# Substitutions in a minibinder designed against a GCN5-related N-acetyltransferase

The target was a GCN5-related N-acetyltransferase from Cyanophyceae.

Target sequence: MNQFNVIQANSTHIEVIAPLFNSYRQFYGQTADLIQVRDFLYDRFIKEDSVILIAVIQHNTFDCLGFTQLYPSFSSVAMQRIWILNDLFVLPEFRNQGIGTALLYAAKGFAIHTKAKRLTLATAIDNYAAQKLYEKAGYTKDETFYHYQLDVSISRSNEFNS

Starting binder sequence: MSLEERYSVETINEGLSLFFKYAELGMSEEEFLKKAIEIFKDDKEALEFLLRRAKYGGYGEKYKEKFKKLAKRIEKYLKSK

Predicted structure:
């Protein structure tokens, strides 16, 4: 059935989100690890350091079809909340049915409700489907800033070579 | 009537946890079905929900063949009802 709702998840939804999150990670080249995924999600809910919205079959919130995850941040210049839309995934069998769009609109509504200045995201330069989805939802590409990163995972593993 | 109207969150998640035990902890298809019947008191709609999760639960390529076997076992039981 194509009736679905978007709701904010809580820890009771970990079992239905975990397989989708595991598949999402594999899309980005990571190894499947359901145990680690469940632990990661548990930590997000217990520490309250993310917001997960899920698309569920109407009248069955344990029949999850997709999710998006928002991480909180701030704009120091604006002195306002912003949200980072870090993850967006829809089960392949349920794509092209408006679920991705519904998740994006729910994220927008959540950001407005929390009085955020903006939603921001990054997507791969070759992920054309995602780019079209975001642009249709009103996102604009920001070409004003270079984005730099420093890998500190190697430094952490070598931190105390005494 | 939805599962959420008939069963507590705890009961629904007990049923969902069978997928993890099946996928990672060596539970057989027969053990899965037996426990699912016990947890949900042989409720046809609950078993159909579990069948949908076996087919479309998002467990991915690693578990595809294993979950095909599970889905067939659940379907066989549902047909016999």

All structures and effects described here were predicted by computation, and binding was never measured.

## Serine 17 to alanine

Ser17, in the binder's first helix, only grazed target Glu15. Changing it to alanine was predicted to be tolerated. Ala17 made the same marginal contact, suggesting that the hydroxyl contributed little. The starting design remained the parent, the best design so far.

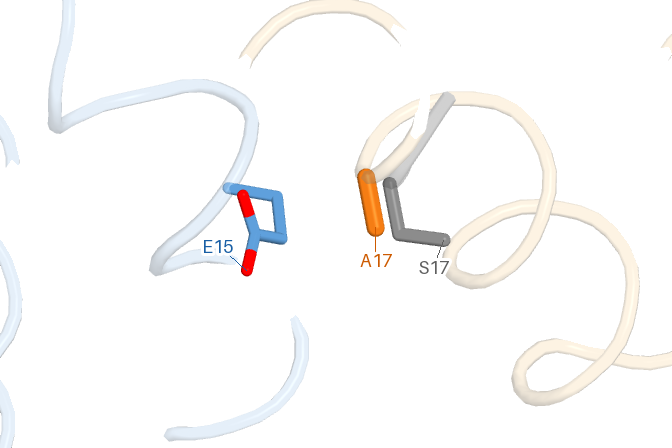
Serine 17 to alanine beside target Glu15, with the old side chain gray, the new one orange and target residues blue. Each close-up shows one of several predicted models, with close polar atoms joined by dashes; the discussion ignores those that don't recur across predictions.

## Phenylalanine 20 to methionine, alanine 23 to proline and arginine 53 to glutamate

In the binder's first helix, Phe20 lay against target Leu34, Ile35 and Arg38, and Ala23 brushed Leu34. Arg53, in the third helix, touched target Val16, formed a salt bridge with Asp63 and hydrogen-bonded to the Cys64 backbone. The triple mutant was predicted to impair binding severely and was discarded. It had no reliable placement on the target. Charge reversal beside Asp63 or a helix distorted by proline could have been responsible.

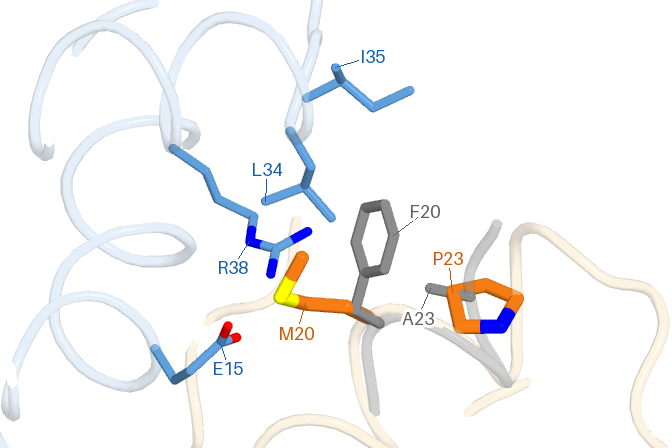
Phenylalanine 20 to methionine and alanine 23 to proline, overlaid on the parent's pose near target Leu34, Ile35 and Arg38.

## Asparagine 13 to tryptophan

Asn13, in the binder's first helix, hydrogen-bonded to the backbone of target Thr12. Tryptophan here was predicted to be damaging and was not kept. It rested against Thr12 and Glu15 without that bond, while binder Val9 lost target Phe62 and binder Tyr63 lost target Leu34. The bulky ring may have displaced the binder.

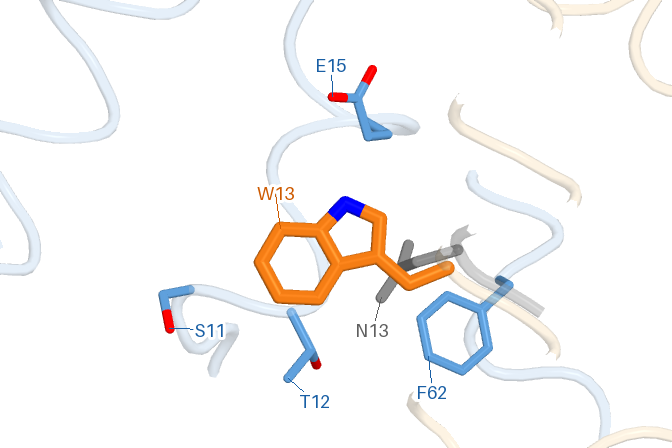
Asparagine 13 to tryptophan among target Ser11, Thr12, Glu15 and Phe62.

## Arginine 52 to tyrosine

Arg52, in the binder's third helix, formed a salt bridge with Asp63 in a target loop. Tyrosine was predicted to impair binding greatly, so arginine stayed. The mutant could not be positioned with confidence, plausibly because a neutral ring could not replace the charge pairing.

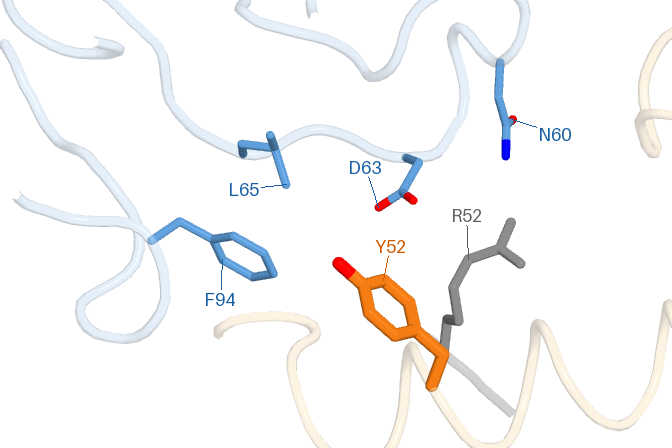
Arginine 52 to tyrosine near target Asn60, Asp63, Leu65 and Phe94.

## Phenylalanine 20 to tryptophan

Binder Phe20 contacted Leu34, Ile35 and Arg38 on a target helix. Enlarging it to tryptophan left predicted binding essentially unchanged, and the parent was retained. Trp20 met the same residues, so this largely hydrophobic patch apparently accommodated a larger ring without rewarding it.

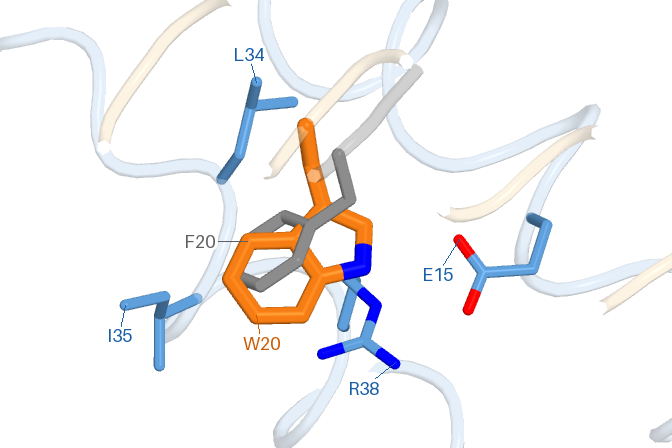
Phenylalanine 20 to tryptophan beside target Leu34, Ile35 and Arg38.

## Valine 9 to proline

Val9, early in the binder's first helix, touched target Thr12 and Phe62. Proline was predicted to improve binding, and this mutant became the parent. Pro9 touched only Thr12, so the contacts did not explain the gain. Proline often suits the beginning of a helix and may have stiffened this segment.

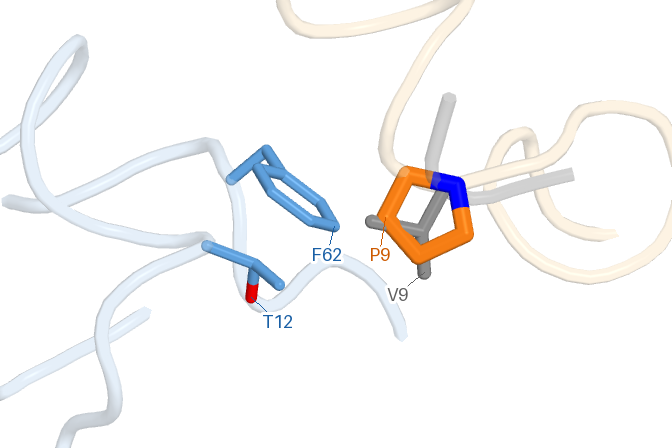
Valine 9 to proline with target Thr12 and Phe62.

## Asparagine 13 to alanine

In the new parent, Asn13 hydrogen-bonded to the target Thr12 backbone and touched Glu15. Alanine was predicted to be neutral and was not adopted. Ala13 rested on Thr12, and binder Ser17 settled against Glu15. Binder Tyr56 lost target Glu93 and Phe94, and binder Gly60 lost a backbone hydrogen bond to target Ser23. The asparagine's bond seemed dispensable, pointing to bulk as the earlier problem with tryptophan.

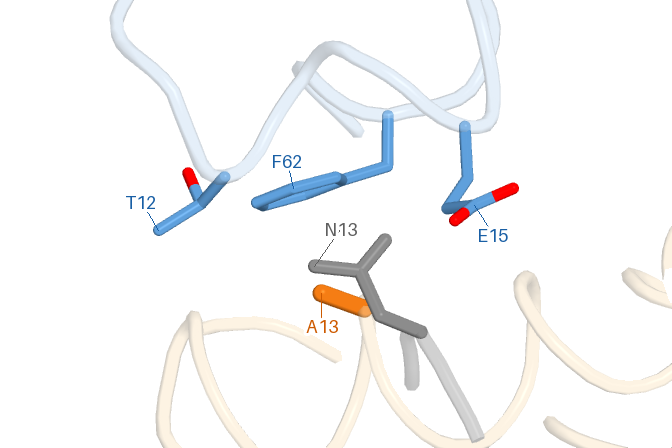
Asparagine 13 to alanine near target Thr12, Glu15 and Phe62.

## Glutamate 4 to phenylalanine, phenylalanine 20 to glutamate and tyrosine 59 to glycine

Glu4, in the binder's N-terminal loop, hydrogen-bonded to target Thr61 and lay against Thr61 and Phe62. Binder Phe20 touched target Leu34 and Ile35, and Tyr59, in a binder loop, touched target Pro19 and Leu34. Together the substitutions were predicted to be highly damaging and were dropped. No dependable pose emerged. Removing both aromatic partners of Leu34 was a plausible cause, although no substitution was isolated.

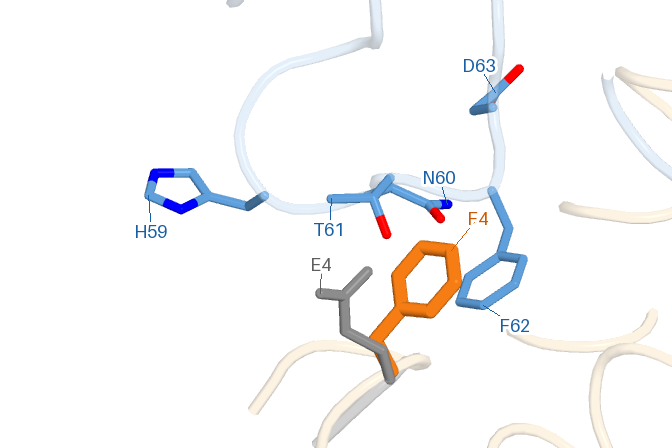
Glutamate 4 to phenylalanine, overlaid on the parent's pose near target Asn60, Thr61 and Phe62.

## Tyrosine 7 to phenylalanine

Tyr7, in a binder loop, had no persistent target contact. Phenylalanine made little difference to predicted binding, and tyrosine was kept. Phe7 also stayed clear of the target, which probably explained the result, although binder Leu16 lost target Glu15 and binder Gly60 lost its bond to target Ser23.

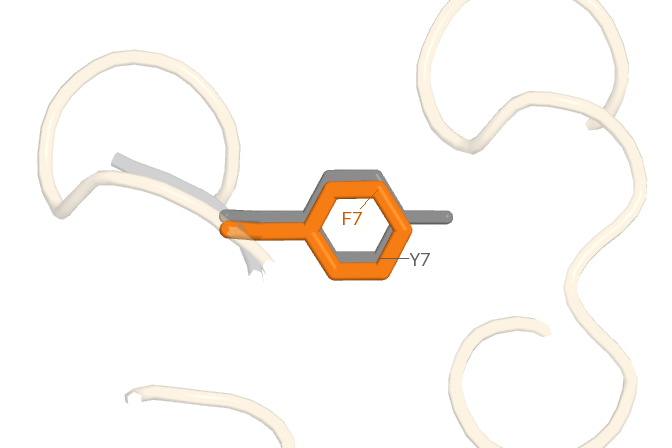
Tyrosine 7 to phenylalanine, with no target residue near enough to draw.

## Asparagine 13 to alanine, serine 17 to alanine and phenylalanine 20 to isoleucine

Along the binder's first helix, Asn13 contacted target Thr12 and Glu15, Ser17 grazed Glu15, and Phe20 touched Leu34 and Ile35. The combination was predicted to be advantageous and became the parent.

Ala13 sat against Thr12, Ala17 against Glu15, and Ile20 against Leu34 and Arg38. Binder Pro9 gained target Phe62, while the Leu16 contact with target Glu15 and the Gly60 bond to target Ser23 disappeared. Smaller side chains may have let the helix fit more closely. Each alanine had been neutral alone, but isoleucine was never tested separately, so the gain could not be assigned to it.

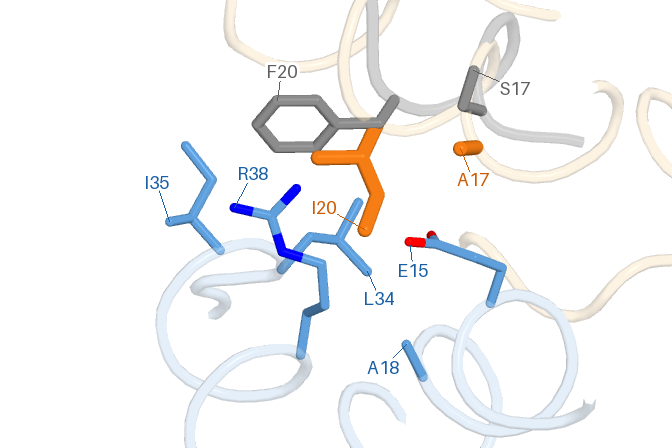
Phenylalanine 20 to isoleucine and serine 17 to alanine near target Glu15, Leu34, Ile35 and Arg38.

## Arginine 52 to alanine

Binder Arg52 still paired with target Asp63. Shortening it to alanine was predicted to impair binding sharply, and the parent stood. Ala52 made no lasting contact. Binder Phe49 lost target Asn60 and Asp63, and Pro9 lost target Phe62, although binder Leu16 and Ile20 gained target Glu15 and Ile35, respectively. Together with the tyrosine mutant, this suggested that the salt bridge anchored the third helix.

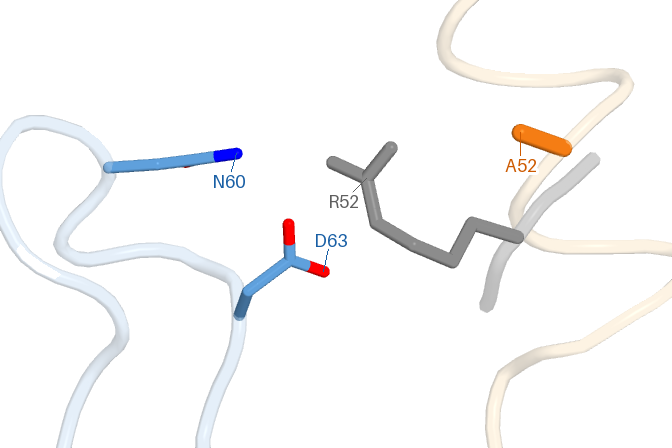
Arginine 52 to alanine beside target Asn60 and Asp63.

## Glutamate 4 to phenylalanine, glutamate 24 to asparagine and tyrosine 63 to aspartate

Binder Glu4 lay along target Asn60, Thr61 and Phe62, hydrogen-bonding to Thr61. Glu24, in the binder's first helix, touched target Ile35, and Tyr63, in a binder loop, touched target Leu34. A large loss of binding was predicted, and the mutant was set aside. Its position on the target was uncertain. Bulk at position 4 or a charge beside Leu34 may have contributed, but their effects could not be separated.

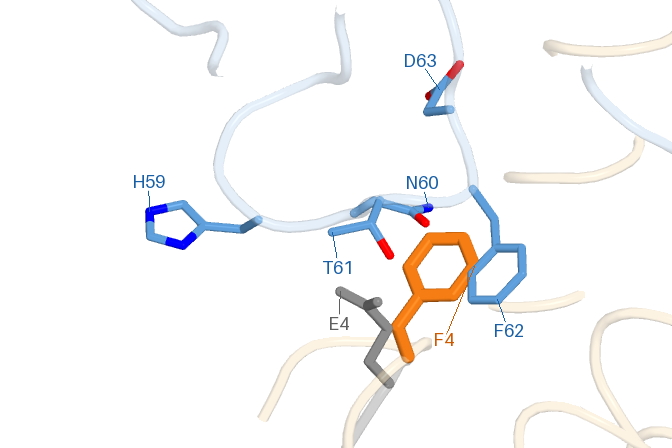
Glutamate 4 to phenylalanine, superimposed on the parent's pose beside target His59 through Asp63.

## Alanine 17 to arginine

Binder Ala17 rested against target Glu15. Arginine was predicted to be very damaging and was not carried forward. Arg17 formed a salt bridge with Glu15 but also approached the positively charged target Arg38. Binder Leu16 gained Glu15, whereas Pro9 lost target Phe62 and Arg53 no longer packed against target Asp63. Repulsion and bulk probably outweighed the new charge pair.

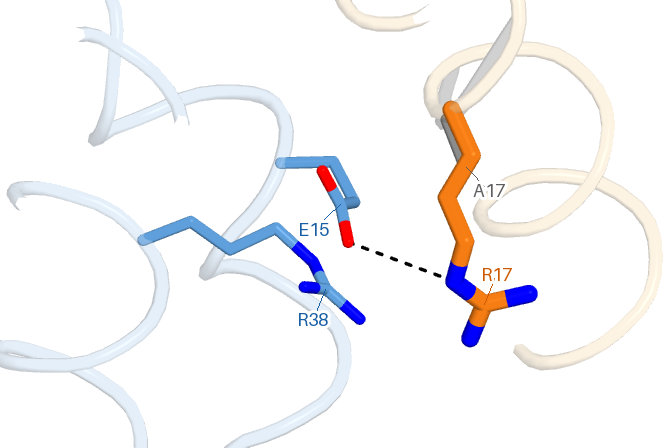
Alanine 17 to arginine with target Glu15 and Arg38.

## Glutamate 4 to threonine

Binder Glu4 touched target Asn60, Thr61 and Phe62 and hydrogen-bonded to Thr61, including its backbone. With threonine, binding was predicted to improve, and the mutant became the parent. Thr4 kept Asn60 and Phe62 but lost Thr61 entirely, so the contacts offered no clear explanation. Removing a negative charge near target Asp63 may have helped.

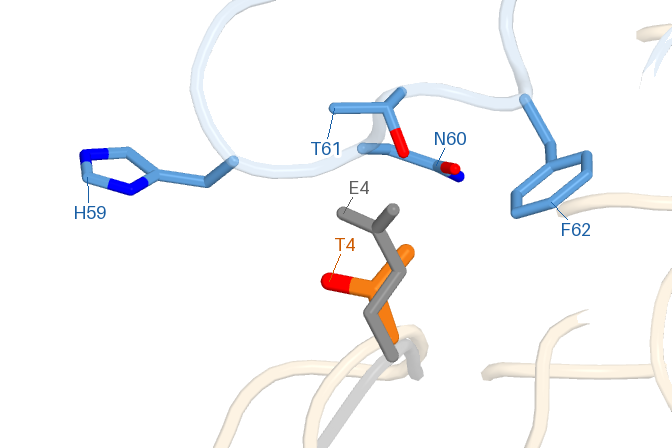
Glutamate 4 to threonine beside target His59, Asn60, Thr61 and Phe62.

## Arginine 53 to glutamate

Binder Arg53 packed against target Asp63, formed a salt bridge with it and hydrogen-bonded to the Cys64 backbone. Glutamate was predicted to impair binding drastically, and arginine was retained. No trustworthy pose remained, probably because the carboxylate repelled Asp63 and could not donate the hydrogen bond. This substitution alone could have accounted for the result of the earlier triple mutant containing it.

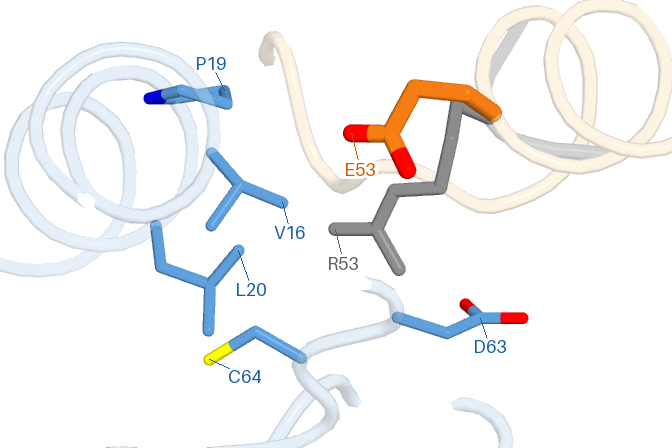
Arginine 53 to glutamate, overlaid on the parent's pose near target Val16, Asp63 and Cys64.

## The resulting design and the target's preferences

The best design carried Thr4, Pro9, Ala13, Ala17 and Ile20. It was predicted to bind far better than the starting design, with a confidently modelled interface.

Final binder sequence: MSLTERYSPETIAEGLALFIKYAELGMSEEEFLKKAIEIFKDDKEALEFLLRRAKYGGYGEKYKEKFKKLAKRIEKYLKSK

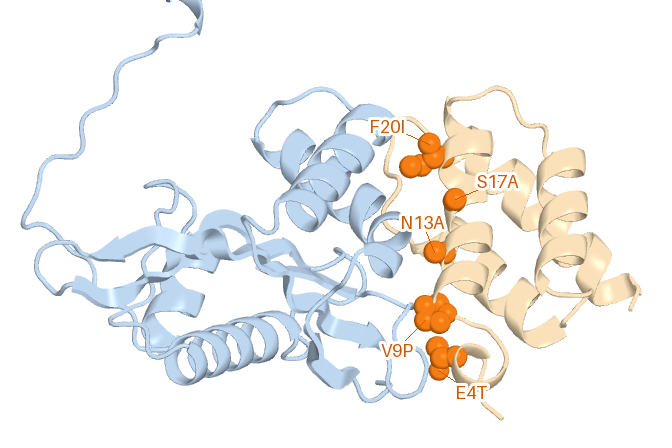
The final complex, with the target pale blue, the binder pale orange and side chains differing from the start as orange spheres.

The predictions favored arginine at binder positions 52 and 53, both paired with target Asp63. They also favored threonine over glutamate at position 4, proline over valine at position 9, and small residues at positions 13 and 17, facing target Thr12 and Glu15. Position 20 accepted hydrophobic side chains against target Leu34 and Arg38, with isoleucine favored in combination with the two alanines.

Binder Ile12, Leu16 and Phe49 provided hydrophobic packing around target Phe62, and binder Tyr59 and Tyr63 covered target Leu34, although none was tested individually. The predictions argued against removing either arginine, placing tryptophan at position 13, or introducing a long, positively charged side chain at position 17 near target Arg38. Less certainly, they disfavored replacing the aromatic partners of Leu34 with acidic residues or glycine.